# Reviewing a minibinder for SJCHGC02617

The target is SJCHGC02617 protein, from Protostomia.

Target sequence: MQKLDREARICRLLKHPNIVRLYDNIQDEGFHYLVFDLVTGGELFEDIVAREFYSEADASNCMQQIIESVNYCHQNNIVHRDLKPENLLLASKSKGAAVKLADFGLAIEVQGDQPAWFGLPALLAIYLLRFYAKNRMERQ

Starting binder: MTREEVRKKVKEAIKQGPNALLELFESAKSDKERLLIALMVIAGDFAKDEEVSQENLKENLEAIKKAAQ

Structure prediction before any mutation:
């Protein structure tokens, strides 16, 4: 009960093209049902593995969408806490489909400097990619 | 590479220190592999891993921030 109410509240705060949208919260005789966008493209990780080519531009675009979704959460004082490959989805199987962050069941609302701690993996990846971009320019 | 292989490599690199993670990332043979490594850094669920501490993540972040400058 309390976890589902928190998830619904958090999802209502988060309206972003790279986050799975909550449409409805239905209560029926002690059960709660959260109704989300239909997302049909499967896991991003599996799509990357299956593709024959993945250019630098494609990689940058994917990472930018993930980073924007996480940064948006942190700007709203929300930390996802369950960032795993299963929760990074593609909106559809079409080329260029948006990346969607899903499943806020473990997400929390935080205060003060706490968001920096929970955002460490995303910050680490951001700086890792900046390091790569710097080194490619210096080698070329 | 499988999800489990990528996760294992990234986990071990984070635990060894920031030079190991940078070396793993630089040693990738393609932009696809670098993307998988970066994605696993974000989405490897390391905050719940008993073998990876917040101190590990902070040390990696500080060193990589410096290297990216």
């Amino acid at each position: 009960m309390q976890k589902l109410d928190r998830e619904a509240r958090i999802c209502r705060l988060l309206k972003h093209p790279n986050i799975v949208r909550l449409y409805d919260n239905i209560q029926d005789e002690g059960f709660h049902y959260l109704v989300f966008d239909l997302v049909t493209g499967g896991e991003l990780f599996e799509d990357i593995v299956a593709r024959e080519f993945y250019s630098e531009a494609d990689a940058s675009n994917c990472m930018q969408q993930i980073i924007e979704s996480v940064n948006y959460c942190h700007q709203n004082n929300i930390v996802h806490r369950d960032l795993k490959p299963e929760n990074l989805l593609l909106a559809s199987k079409s080329k260029g489909a948006a990346v969607k962050l899903a499943d806020f069941g473990l997400a929390i609302e935080v205060q003060g400097d706490q968001p920096a701690w929970f955002g460490l993996p995303a910050l680490l990846a951001i700086y890792l990619l900046r390091f790569y971009a710097k080194n490619r320019m210096e080698r070329q | 590479m499988t999800r489990e292989e990528v996760r294992k490599k990234v986990k071990e690199a984070i635990k060894q220190g920031p030079n190991a993670l940078l070396e793993l990332f630089e040693s990738a043979k393609s932009d696809k592999e670098r993307l998988l490594i970066a994605l696993m850094v974000i989405a490897g669920d390391f905050a719940k891993d008993e073998e990876v501490s917040q101190e590990n993540l902070k040390e990696n972040l500080e060193a990589i921030k410096k290297a990216a400058q």

Every structure and binding change described here is computed rather than measured.

## 1. Position 65

The predicted verdict on K to I at binder position 65: binding worsens. In helix 4, K65 lies against target Y127, whereas isoleucine meets L120 and L123. Binder helix 2 also loses contacts with target F131 and Y132, so the cost may come from a wider change in fit.

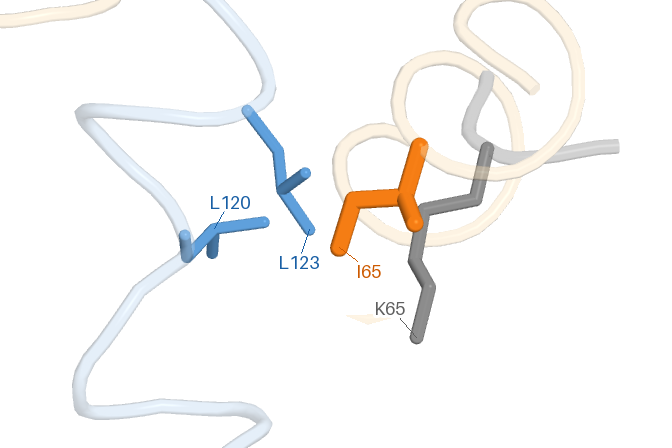
K to I at position 65 near target L120 and L123, with the old binder overlaid on the new pose (old side chain gray, new orange, target blue). These views use one predicted model apiece and draw its polar contacts as dashes; the description keeps to bonds found in a majority of the models.

## 2. Positions 25, 39 and 44

The binder takes F to Y at position 25, L to R at 39 and G to S at 44. Predicted binding is severely impaired, and the model cannot place the variant reliably. Binder F25 had rested on target L128, L129 and Y132, L39 on L44 and F45, and G44 had only grazed L83. Putting arginine's charge in a hydrophobic site is a plausible but unisolated cause.

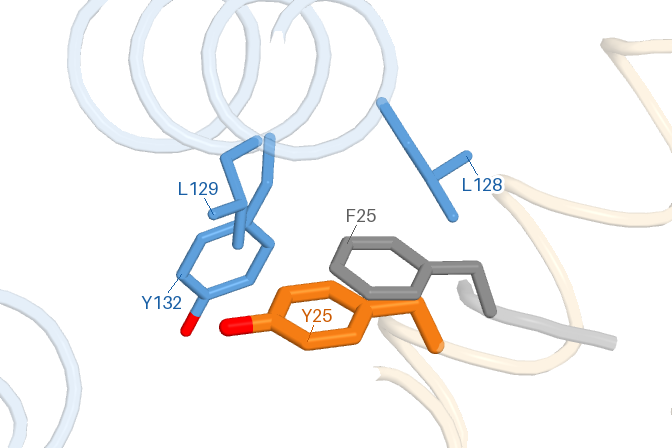
F to Y at position 25, overlaid on the earlier pose, with target L128, L129 and Y132.

## 3. Positions 54, 58 and 64

With Q to E at position 54, K to M at 58 and I to T at 64, the binder is predicted to bind more strongly. Along its helix 4, E54 stays on target W117, M58 moves from W117 to L120, and the smaller T64 keeps L124, Y127 and L128. These modest changes do not identify which edit helps. All three carry forward.

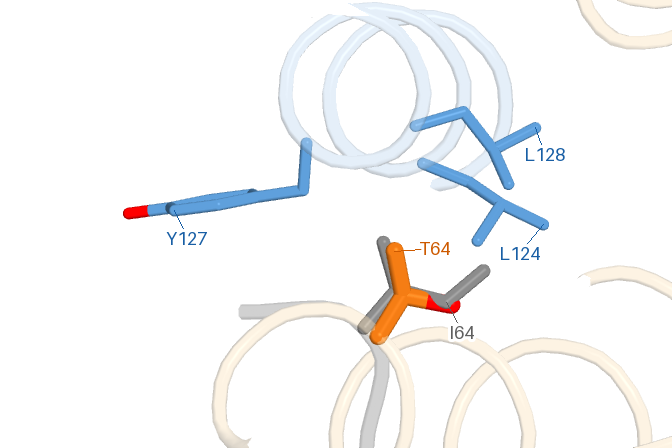
I to T at position 64, with target L124, Y127 and L128.

## 4. Position 39

L to F at binder position 39 is expected to raise affinity. Leucine, in helix 3, touches target L44 and F45. Phenylalanine keeps both and reaches I66, P85 and L88, suggesting that its ring fills hydrophobic space leucine leaves empty. The edit is kept.

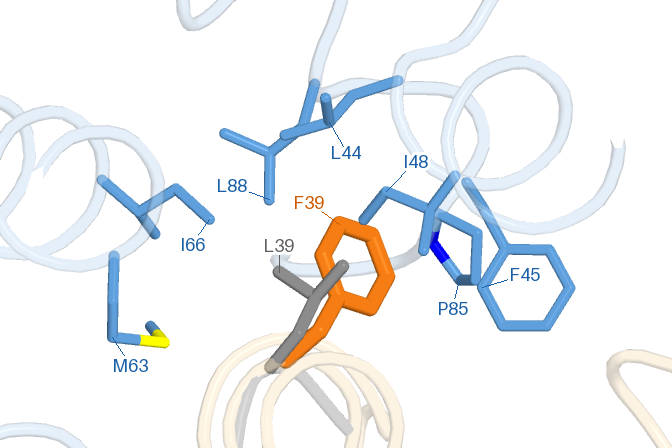
L to F at position 39, among target L44, F45, I66, P85 and L88.

## 5. Positions 2, 21 and 34

With T to I at position 2, L to I at 21 and R to D at 34, the binder's predicted hold loosens sharply, leaving no dependable pose. Binder T2 had only brushed target F45, while L21 had met L124 and L128, and R34 had lain along Y132. Altered branching at 21 or a short acid at 34 could disturb those contacts.

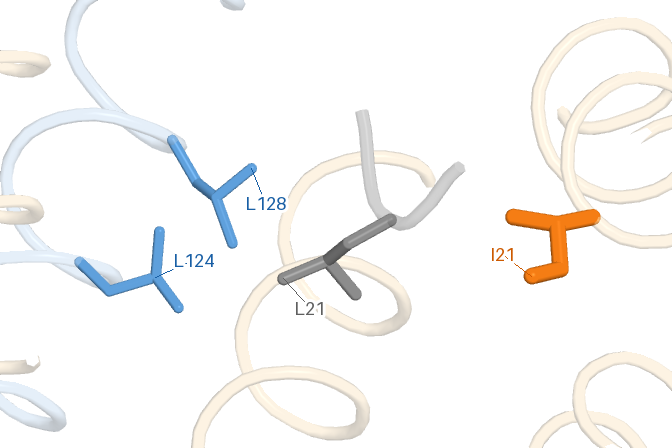
L to I at position 21, overlaid on the earlier pose, with target L124 and L128.

## 6. Positions 20, 56 and 58

With A to S at position 20, N to Q at 56 and M to K at 58, predicted binding is stronger than for the best design so far. Binder positions 20 and 56 have no consistent target contact before or after, and the restored lysine touches target L120 as methionine does. The contacts do not explain the gain. All three edits are kept.

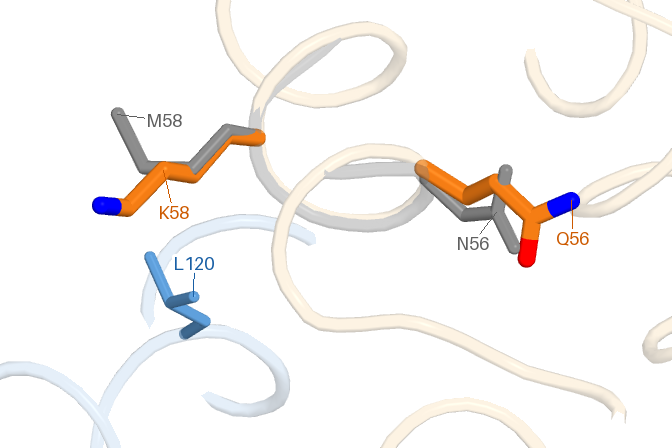
M to K at position 58 and N to Q at 56, with target L120.

## 7. Position 61

For L to A at binder position 61, the predicted verdict is poorer binding. Leucine spans target L123, L124 and Y127, while alanine touches only L120. Binder L21 and L22 also lose hydrophobic contacts, so leucine's bulk probably helps seat helices 2 and 4 together.

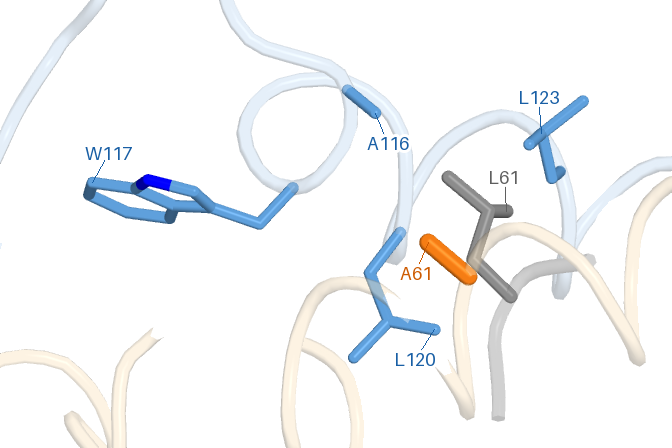
L to A at position 61, with the old binder overlaid on the new pose, near target L120 and L123.

## 8. Position 43

The binder is changed by A to D at position 43, and a large impairment is predicted. Alanine sits against target K84, whereas aspartate meets P85 and approaches the like-charged E86. Binder R3 loses its salt bridges to target E43 and E86. Charge repulsion is a likely explanation.

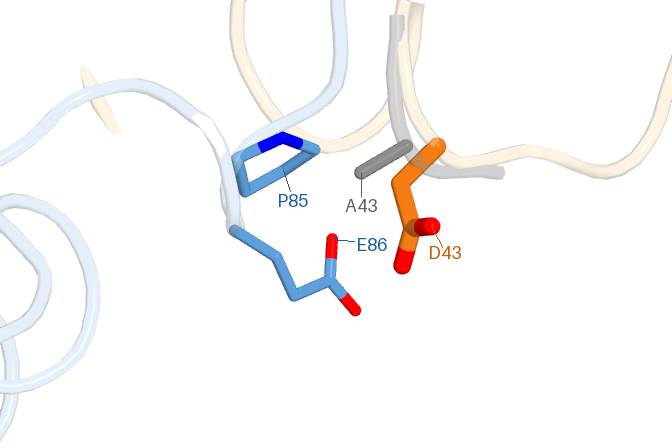
A to D at position 43, with the old binder overlaid on the new pose, beside target P85 and E86.

## 9. Positions 39, 61 and 67

The variant with F to I at position 39, L to V at 61 and A to Y at 67 is predicted to bind far less strongly. Binder I39 retains only target L44 and I66, and V61 trades L124 and Y127 for L120. Binder Y67 loses alanine's contact with F131 and backbone hydrogen bond to K134. Any of these losses could contribute.

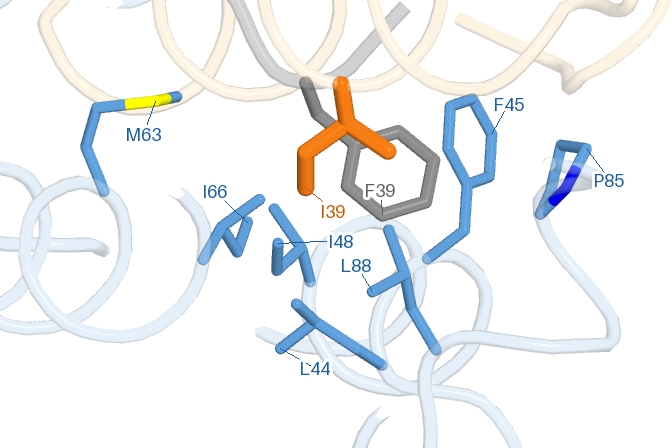
F to I at position 39, with target L44, F45, I66, P85 and L88.

## 10. Positions 25, 26 and 54

F to T at binder position 25, E to R at 26 and E to D at 54 are expected to lower affinity greatly. Threonine meets target F131 instead of L128 and Y132, arginine stays on F131, and aspartate leaves W117 and only skims L120. Losing the aromatic ring may matter most, though it is not tested alone.

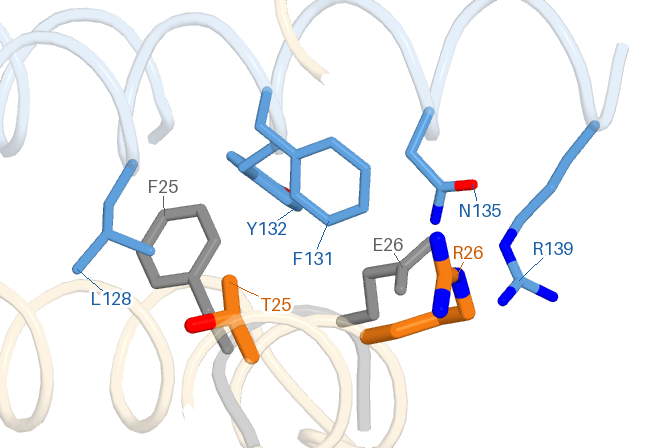
F to T at position 25 and E to R at 26, near target L128, F131 and Y132.

## 11. Position 65

With K to I at position 65, the binder's predicted hold is essentially unchanged, and the edit is not kept. Isoleucine now stays on target Y127, as lysine does. The contrast with trial 1 suggests that its effect depends on the surrounding binder sequence.

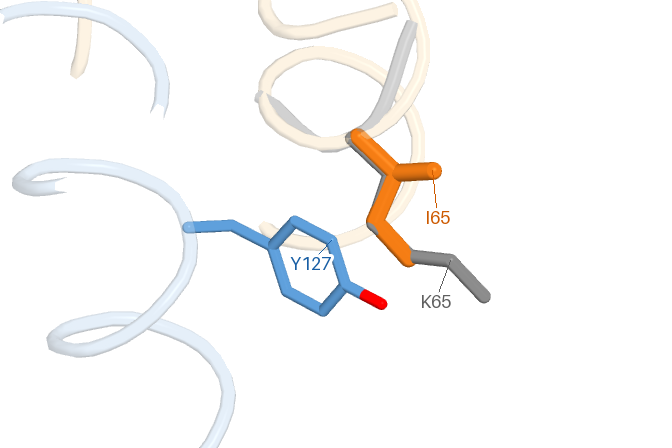
K to I at position 65, with target Y127.

## 12. Positions 35, 61 and 65

With L to A at position 35, L to P at 61 and K to S at 65, predicted binding is far weaker than for the best design so far. The binder shifts on the target. Its L35 fills a site formed by target I48, Y54, A59, C62 and M63, of which alanine reaches only Y54. Binder P61 and S65 lose steady contact, and proline probably distorts helix 4.

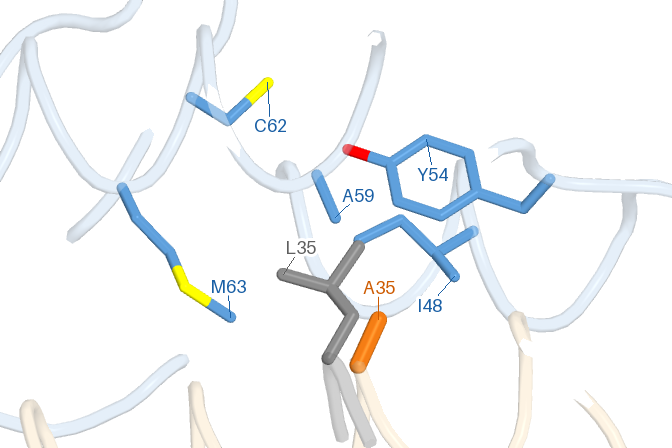
L to A at position 35, among target I48, Y54, A59, C62 and M63.

## 13. Positions 3, 65 and 68

The predicted verdict on R to Q at binder position 3, K to D at 65 and A to Y at 68: much worse binding. Glutamine replaces arginine's salt bridges to target E43, E46 and E86 with a hydrogen bond to E46. Aspartate stays on Y127, and tyrosine adds K134 to alanine's R130 and F131 contacts. Lost charge pairing is a likely contributor.

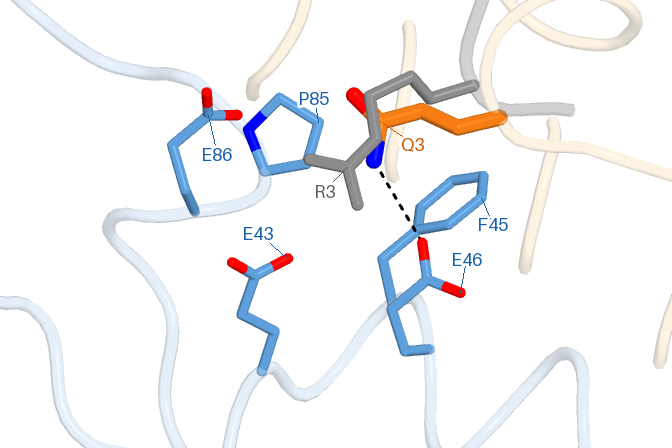
R to Q at position 3, near target E43, E46 and E86.

## 14. Positions 2, 34 and 58

The binder takes T to F at position 2, R to M at 34 and K to W at 58, with a steep predicted loss of binding. Binder F2 finds no steady partner, and W58 stays on target L120. Methionine touches target L129 and Y132 but loses arginine's hydrogen bond to Y132, which may explain part of the drop.

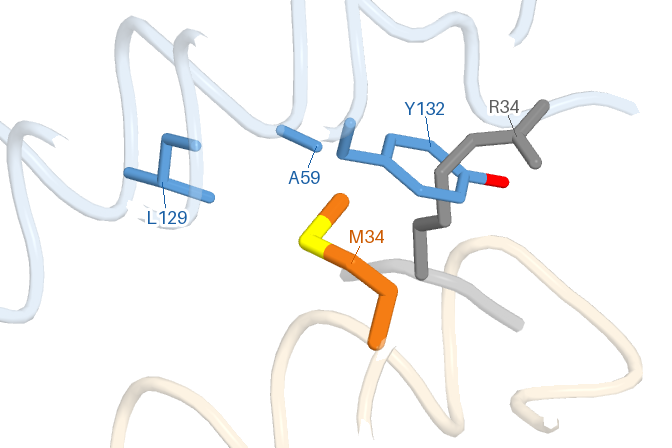
R to M at position 34, with target A59, L129 and Y132.

## 15. Positions 22, 54 and 68

The variant with L to K at position 22, E to K at 54 and A to N at 68 is predicted to bind about as strongly. Binder K22 keeps target F131, and K54 keeps W117 while adding L120, presumably through their hydrocarbon stems. Binder N68 adds hydrogen bonds to target Y127, F131 and K134 without a net gain. These edits are not carried forward.

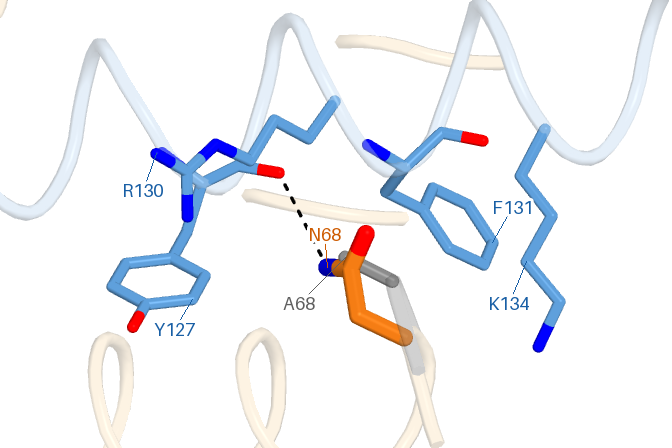
A to N at position 68, with target Y127, R130, F131 and K134.

## 16. Positions 25, 34 and 43

F to L at binder position 25, R to K at 34 and A to V at 43 are expected to reduce affinity sharply. Leucine keeps target L128 but exchanges Y132 for F131, and lysine touches Y132 without arginine's hydrogen bond. Valine adds P85 to the K84 contact, possibly crowding that loop. Chemically similar replacements can be costly together.

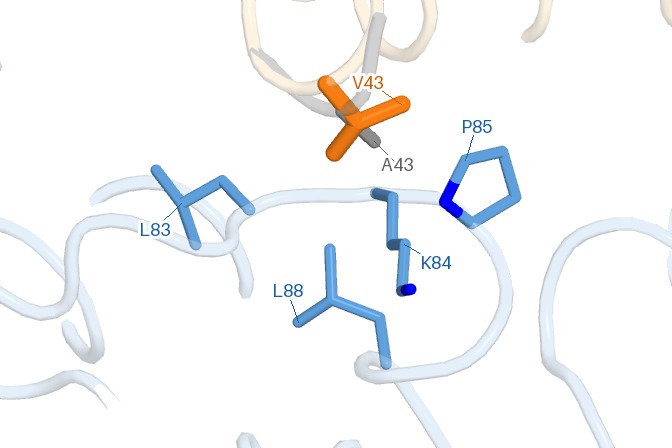
A to V at position 43, beside target L83, K84, P85 and L88.

## 17. Positions 58, 65 and 68

With K to L at position 58, K to T at 65 and A to L at 68, the binder's predicted hold slackens greatly. Binder L58 moves from target L120 to A116, T65 adds L123, and L68 trades R130 for Y127 and L128. Binder L21 and L22 lose hydrophobic contacts, suggesting that the new helix 4 contacts come at helix 2's expense.

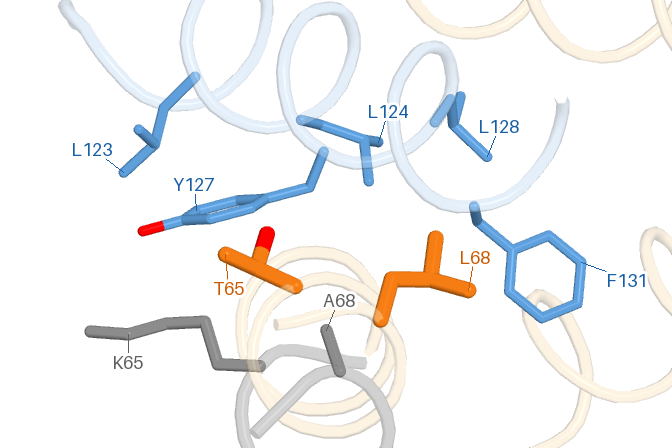
A to L at position 68 and K to T at 65, with the old binder overlaid on the new pose, near target L123, Y127, L128 and F131.

## 18. Positions 31, 36 and 39

With D to E at position 31, L to M at 36 and F to A at 39, predicted binding falls far below the best design so far. Binder E31 keeps a hydrogen bond to target Y132 but brings its charge near E56, and M36 retains F45 and I48. Binder A39 reaches only F45, so the emptied hydrophobic site is the leading suspect.

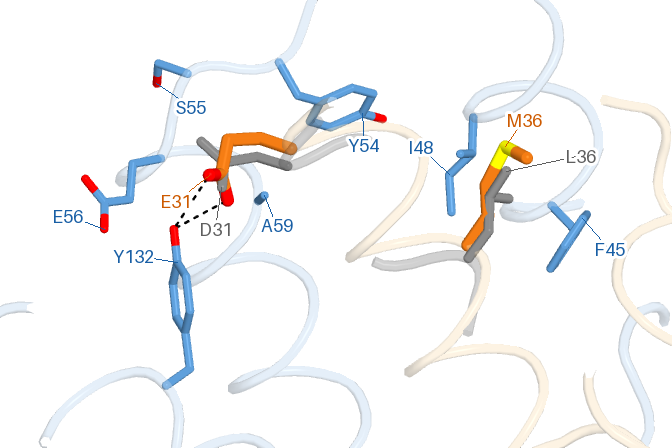
D to E at position 31 and L to M at 36, near target F45, I48, E56 and Y132.

## The best design

The best design comes from trial 6 and is predicted to bind far better than the start. It carries A to S at position 20, L to F at 39, Q to E at 54, N to Q at 56 and I to T at 64, with position 58 back to K.

Final binder: MTREEVRKKVKEAIKQGPNSLLELFESAKSDKERLLIAFMVIAGDFAKDEEVSEEQLKENLEATKKAAQ

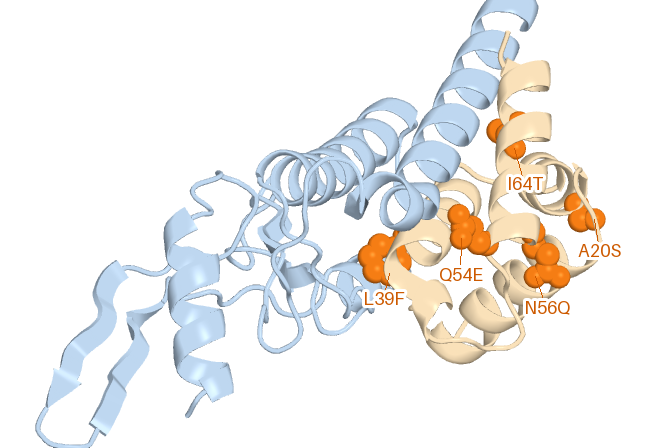
The final complex, with the target pale blue, the binder pale orange and side chains that differ from the start as orange spheres.

## What this target wants

Single edits give the clearest guidance. The predictions favor phenylalanine at binder position 39 to fill the site around target L44, F45, I66, P85 and L88. They also favor leucine's bulk at 61, against target L123, L124 and Y127, and alanine over aspartate at 43, near target E86.

Less certainly, grouped edits support keeping binder L35 in its hydrophobic site, F25 against target L128 and Y132, R34 hydrogen-bonded to Y132, and R3 paired with target E43, E46 and E86. Binder positions 22, 54 and 68 tolerate the polar replacements of trial 15, while the effect of isoleucine at 65 depends on context.

The predictions argue against shrinking the hydrophobic anchors, introducing charge at binder position 39 or proline in helix 4, and placing an acid beside target E86. They give no support to simply making helix 4 more hydrophobic.